# Designing a nanobody against a Paramecium Rad60/SUMO-like protein

The target is a Rad60/SUMO-like domain-containing protein from Paramecium.

Target sequence: MSIKEIPIILVCKQKEKTYNVQVNIESSIEDLIIELHPLLQPGNQQQIVLHFGNMILNSKKQFKDYNIVKGSIIDIIIYTHGGIFLN

Starting nanobody, numbered sequentially along the chain: QVQLQESGGGLVQAGGSLRLSCAASGSVTSSDAMGWYRQAPGKQREFVAISYKGRTKYAGSVKGRFTISRDNAKNTVYLQMNSLEPEDTAVYYCNVFNVYSNYWGQGTQVTVSA

The two are predicted to dock like this:
Amino acid sequence: MSIKEIPIILVCKQKEKTYNVQVNIESSIEDLIIELHPLLQPGNQQQIVLHFGNMILNSKKQFKDYNIVKGSIIDIIIYTHGGIFLN
Amino acid sequence: QVQLQESGGGLVQAGGSLRLSCAASGSVTSSDAMGWYRQAPGKQREFVAISYKGRTKYAGSVKGRFTISRDNAKNTVYLQMNSLEPEDTAVYYCNVFNVYSNYWGQGTQVTVSA
Repeated sequence: MSIKEIPIILVCKQKEKTYNVQVNIESSIEDLIIELHPLLQPGNQQQIVLHFGNMILNSKKQFKDYNIVKGSIIDIIIYTHGGIFLN
Repeated sequence: QVQLQESGGGLVQAGGSLRLSCAASGSVTSSDAMGWYRQAPGKQREFVAISYKGRTKYAGSVKGRFTISRDNAKNTVYLQMNSLEPEDTAVYYCNVFNVYSNYWGQGTQVTVSA
């Protein structure tokens, strides 16, 4: 494990699932969301979003852009769009 | 909006091959993930294959037999299915997604007879 990789815990309360993963702090939030898609299989008009405490993690940013450290708990939230956000 | 049209399903004998296609209309980019899932009767929908930013990933049960490819100019994803087994019988769904949007097709039936 490189110095740039840290273990974090992902929790999806909606699906009653918890994942223990290693992330490269220079990897994007988007890359993790894409990897979660096959596991969570959101429906039409649903979006996977990651929360760290009260913060919504921006998909275009990297883990190192946040104060995420070894053992941090990240919440997986599946939001349902009202149709307007599909465009 | 994105609309998906699957085609290429049908009946085939074990050991045979089929090629599925899924054409996406609307706002789809090369950065979108495109993939295939399947659902057999009485089972949960399961992952088959995904193509994302030049990378591919397969479910273990299909690796080596199925190949995903895509034509970004046509916004079309393909699933080449070789060495088909009766256990591959399912409705196959196209899926196109990114971090904001997720779309499922209507599905195409694949039936593999012994």

Every structure and binding outcome here comes from computation, and none is measured.

## Trial 1: K53E/F97Q/V99S/Y103D

Problem: The K53E/F97Q/V99S/Y103D variant is predicted to bind better than the starting design. Agree or disagree?

Solution: Disagree; it is predicted to bind far worse, and the swaps are dropped. In the starting binder, Lys53 in CDR2 forms a salt bridge with target Glu30. In CDR3, Phe97 rests against target Ile34 and His37, Val99 against Glu30, Ile33 and Ser59, and Tyr103 grazes Asn44. The variant has no reliable pose. Charge repulsion and lost hydrophobic contact are plausible causes, but no single swap can be blamed.

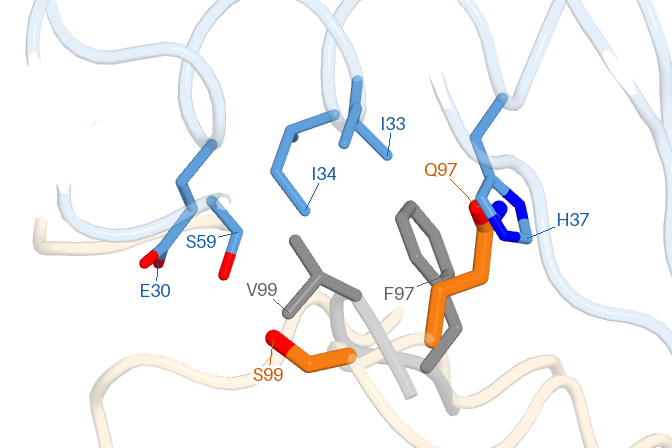
V99S and F97Q, overlaid on the earlier pose, with old side chains in gray, new ones in orange and target Glu30, Ile33, Ile34, His37 and Ser59 in blue. Dashes in these pictures mark polar contacts in a single prediction; a bond that most other predictions lack is treated as absent in the text.

## Trial 2: D32S/G54S/V99A/N102G

Problem: Does D32S/G54S/V99A/N102G compromise predicted binding?

Solution: No, predicted binding is intact, and the starting design stays. Binder positions 32 and 54 have no lasting target contact either way. Ala99 keeps a backbone hydrogen bond to target Gln47 and adds one to Glu30, but leaves Ile33 and Ser59. Gly102 gives up Asn102's contacts with target His37, Pro42 and Gly43. Two salt bridges also disappear, perhaps offset by new contacts with target Asp31, Ile34 and His37.

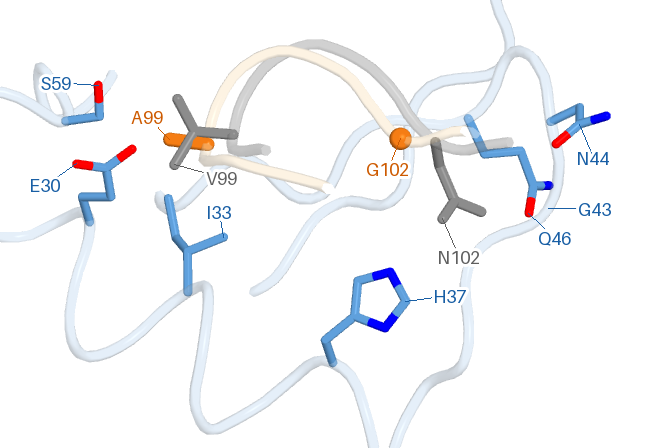
V99A and N102G, with target Glu30, Ile33, His37, Gly43 and Asn44.

## Trial 3: I50Y

Problem: What does I50Y do to predicted affinity for the target?

Solution: It raises it, and the swap is kept. Ile50 in the binder's CDR2 makes no consistent contact, whereas the longer tyrosine reaches Ile34 and Pro38 on the target's helix, nonpolar surfaces that suit a ring. Binder Tyr52 and Lys53 also engage target Asp31, while binder Lys57 loses its salt bridge to Glu35. The gain may therefore reflect this wider adjustment as well as the ring.

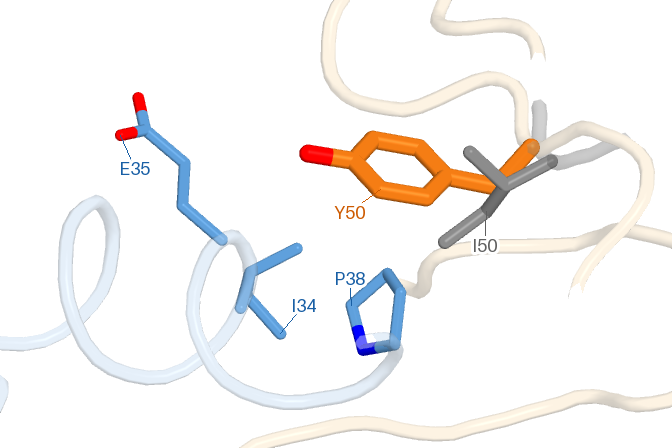
I50Y, with target Ile34, Glu35 and Pro38.

## Trial 4: K57N

Problem: The K57N variant is predicted to bind better than the best design so far. Agree or disagree?

Solution: Disagree; the prediction is about equal, and Lys57 stays. This CDR2 lysine now only brushes target Glu35, and asparagine makes no regular contact. With the salt bridge already gone, removing the charge probably costs little.

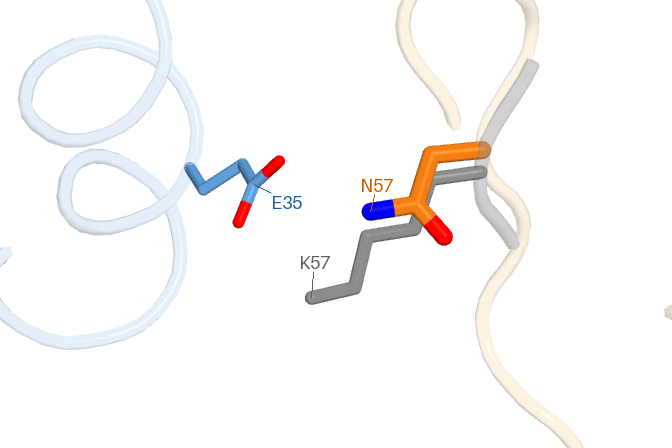
K57N, with target Glu35.

## Trial 5: N102S

Problem: Is N102S expected to compromise binding?

Solution: No, it is expected to strengthen it, and it is carried forward. Asn102 in the binder's CDR3 hydrogen-bonds to the backbone of target Pro42 and Gly43. Serine keeps the Pro42 bond, nestles against that proline and adds a hydrogen bond to target His37. A short hydroxyl side chain seems to fit well where the target's helix meets its loop.

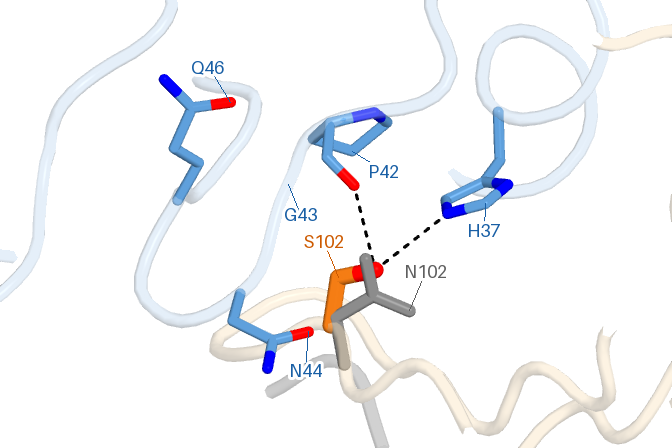
N102S, with target His37, Pro42, Gly43, Asn44 and Gln46.

## Trial 6: F97K

Problem: How does F97K change predicted affinity?

Solution: It lowers it sharply, so Phe97 stays. Lysine at this CDR3 position still lies against target Ile34 and His37, but it puts a flexible, charged chain in place of a flat, hydrophobic ring. Partly burying that charge is probably costly. Nearby, binder Tyr50 loses target Ile34, and binder Arg45 and Ser102 each lose a hydrogen bond. Touching the same residues evidently does not guarantee the same fit.

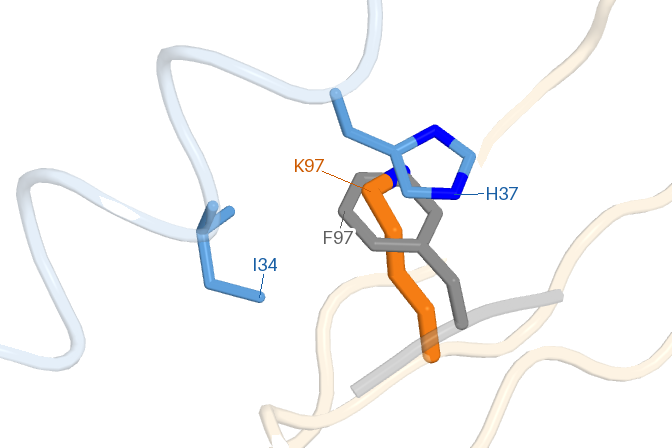
F97K, with target Ile34 and His37.

## Trial 7: Y50G

Problem: The Y50G variant is predicted to bind better than the best design so far. Agree or disagree?

Solution: Disagree; it comes out about equal, and Tyr50 is retained. Glycine abandons the ring's contacts with target Ile34 and Pro38, while binder Ser102 gains backbone hydrogen bonds to target Gln45 and Gln46. These may compensate. Although tyrosine helped earlier, its ring is dispensable in this setting.

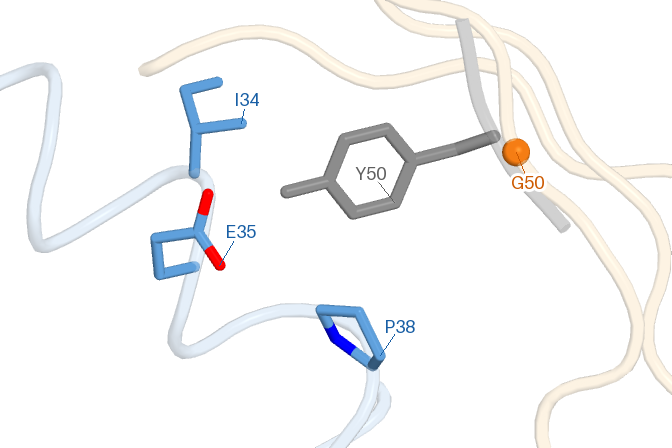
Y50G, with target Ile34, Glu35 and Pro38.

## Trial 8: D32S/Y50I/Y52R/R55S

Problem: Does D32S/Y50I/Y52R/R55S compromise modelled binding?

Solution: No, modelled binding holds about level, and the swaps are not adopted. Binder positions 32 and 55 stay out of regular contact, and Ile50 reaches target Pro38 but not Ile34. Arg52 stays against target Ile34 and replaces tyrosine's hydrogen bond to Glu30 with salt bridges to Glu30 and Asp31. A positive charge suits these acids, but binder Lys53 loses its own bridge to Glu30, so gains and losses may cancel.

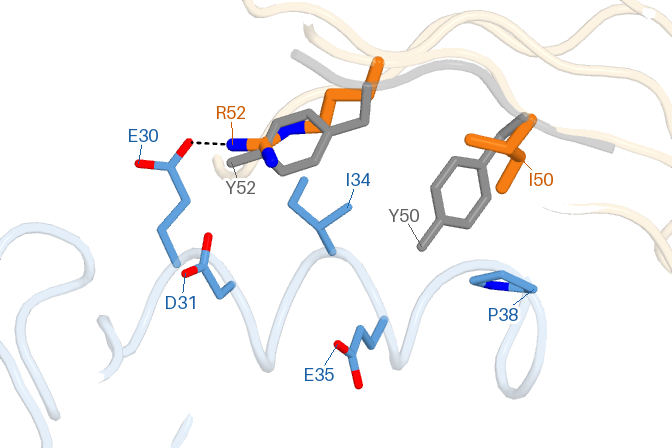
Y52R and Y50I, with target Glu30, Asp31, Ile34, Glu35 and Pro38.

## Trial 9: S102T

Problem: What does S102T do to predicted affinity?

Solution: It leaves it about unchanged, and Ser102 stays. Threonine keeps the hydrogen bond to target His37 and lies against Pro42 and Gly43, while serine's bond to the Pro42 backbone gives way to one with the Gln46 backbone. The shared hydroxyl probably lets either residue serve.

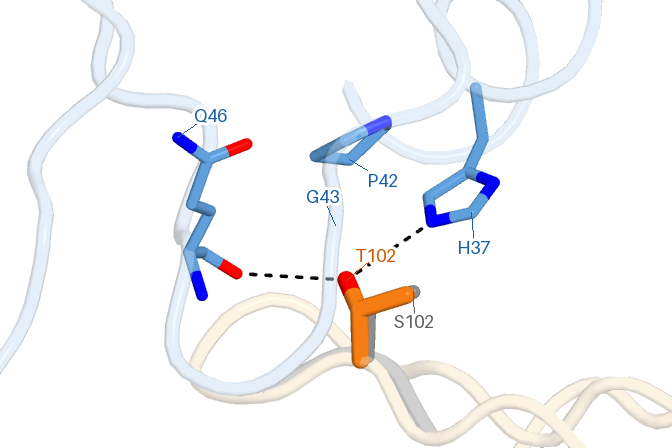
S102T, with target His37, Pro42, Gly43 and Gln46.

## Trial 10: Y100H

Problem: The Y100H variant is predicted to bind better than the best design so far. Agree or disagree?

Solution: Disagree; the two are predicted to be about equal, and Tyr100 stays. Either residue at this CDR3 position hydrogen-bonds to target His81 through its own backbone, which likely explains why the side chain matters little.

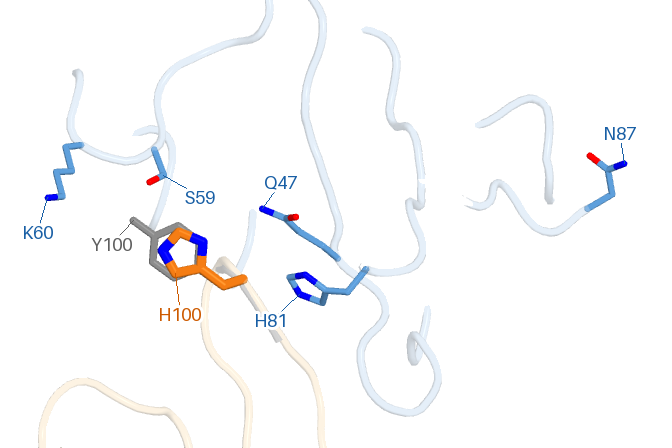
Y100H, with target Gln47, Ser59, Lys60, His81 and Asn87.

## Trial 11: S101N

Problem: Does S101N compromise predicted binding?

Solution: It doesn't; it strengthens predicted binding and joins the design. Ser101 in the binder's CDR3 skims target Gln46, and asparagine only lightly touches Gln45, Gln46 and His81. Such faint contacts explain little. However, neighboring binder Ser102 gains a backbone-to-backbone hydrogen bond with target Gln45, so asparagine may help align CDR3 with the target's strand.

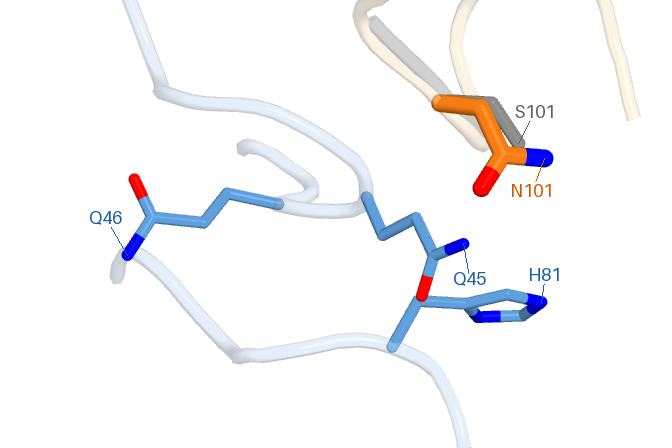
S101N, with target Gln45, Gln46 and His81.

## Trial 12: N98M

Problem: What happens to predicted affinity with N98M?

Solution: It falls, and Asn98 stays. This CDR3 asparagine hardly meets target Ile34, and methionine finds no stable contact. Next door, binder Val99 loses its contact with target Ile33 and its backbone hydrogen bond to Gln47. New contacts with target Asp31 and Ile34 apparently fail to compensate. Asn98 may matter by shaping the loop that positions Val99.

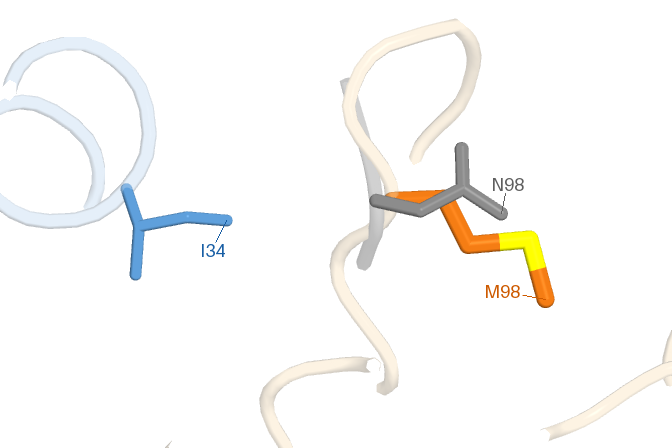
N98M, with target Ile34.

## Trial 13: S102G

Problem: The S102G variant is predicted to bind better than the best design so far. Agree or disagree?

Solution: Disagree; it is predicted to bind worse, and Ser102 is kept. Glycine preserves the backbone pairing with target Gln45 but loses the hydrogen bonds to His37 and Pro42, along with the close fit against Pro42. This suggests the small polar side chain contributes. Glycine was tolerated in trial 2, but there it replaced asparagine amid other swaps.

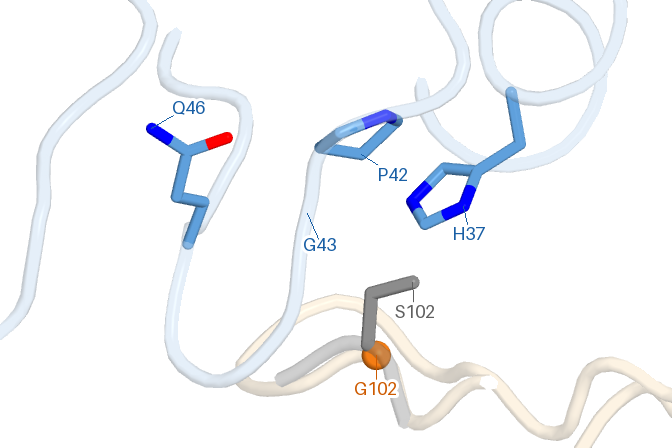
S102G, with target His37, Pro42, Gly43 and Gln46.

## Trial 14: Y52W/R55S/Y100E/Y103F

Problem: Is Y52W/R55S/Y100E/Y103F expected to compromise binding?

Solution: No, it is expected to strengthen it, and all four swaps are kept. In the binder's CDR2, Trp52 gives up tyrosine's hydrogen bond to target Glu30 but spreads across Glu30, Asp31 and Ile34. Ser55 loses the salt bridge that Arg55 has by now formed with target Asp31. In CDR3, Glu100 makes a backbone hydrogen bond to target His81, and Phe103 settles against Gln45, where both tyrosines had only glancing contacts. Broader ring contact may outweigh the lost polar bonds, but no swap can be credited alone.

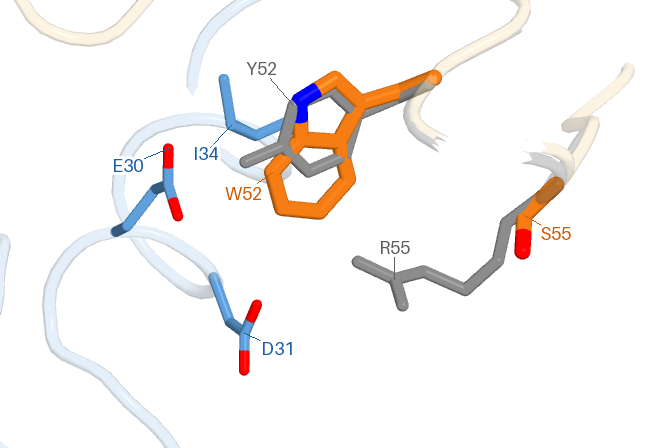
Y52W and R55S, with target Glu30, Asp31 and Ile34.

## Trial 15: E100D

Problem: What does E100D do to predicted affinity?

Solution: It leaves it essentially unchanged, and Glu100 stays. The shorter aspartate keeps both the charge and the backbone hydrogen bond to target His81. Again, this binder position seems to work mainly through its backbone.

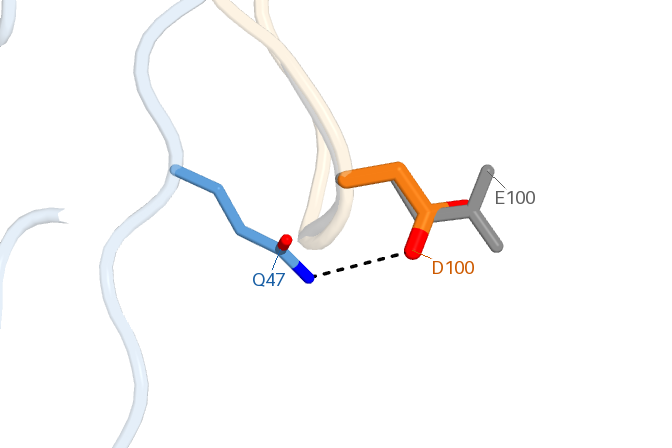
E100D, with target Gln47.

## Trial 16: F103S

Problem: The F103S variant is predicted to bind better than the best design so far. Agree or disagree?

Solution: Disagree; it is about equal in the prediction, and Phe103 stays. Serine loses the ring's contact with target Gln45 and merely grazes Asn44. Meanwhile, binder Asn101 gains a hydrogen bond to the Gln45 backbone, and binder Tyr37 and Trp104 engage target His37. These gains may make up for the missing ring.

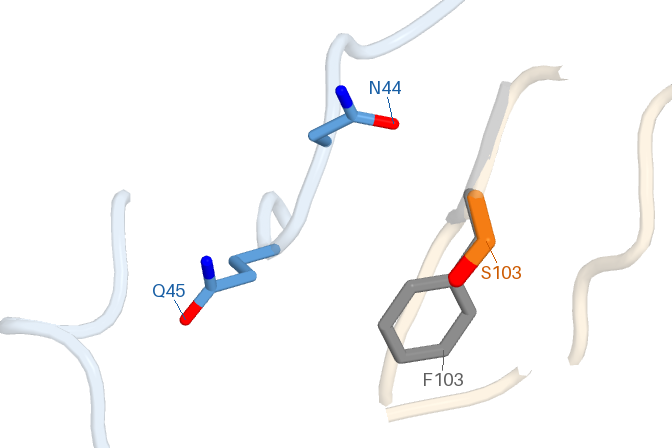
F103S, with target Asn44 and Gln45.

## What the predictions favor

The best design overall comes from trial 14 and carries I50Y/Y52W/R55S/Y100E/S101N/N102S/Y103F. It is predicted to bind far better than the start, with a confidently modelled interface.

Final sequence: QVQLQESGGGLVQAGGSLRLSCAASGSVTSSDAMGWYRQAPGKQREFVAYSWKGSTKYAGSVKGRFTISRDNAKNTVYLQMNSLEPEDTAVYYCNVFNVENSFWGQGTQVTVSA

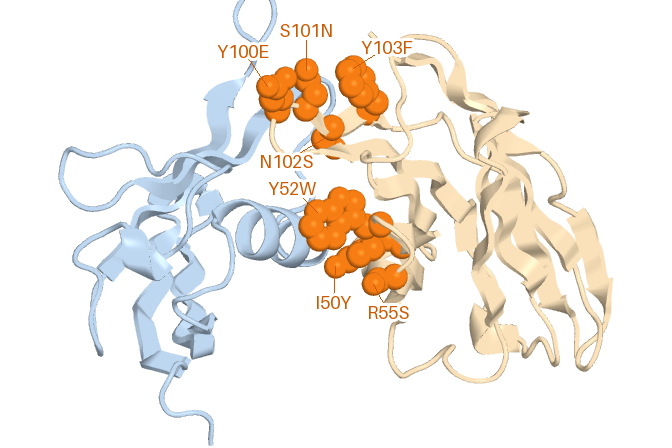
The final complex, with the target in pale blue, the binder in pale orange and side chains that differ from the start as orange spheres.

On the target's helix, the predictions favor nonpolar cover for Ile33, Ile34, His37 and Pro38. Binder Phe97 has the strongest support, joined by Val99, Trp52 and a helpful but replaceable Tyr50. A positive side chain, here binder Lys53, complements target Glu30, though extra salt bridges bring no clear benefit.

Along the target's loop and strand, from Gln41 to Gln47, the predictions favor hydrogen bonds and backbone pairing. Binder position 102 does best with serine or threonine, supported by Asn101 and Asn98. Binder positions 100 and 103 are more permissive. The binder's framework residues Tyr37, Arg45, Phe47 and Trp104, never swapped here, complete the interface around target Pro38 and Gln41 to Asn44.

The predictions argue against lysine at binder position 97, methionine at 98, removing the side chain at 102, and making the nonpolar contacts polar while placing an acid beside target Glu30.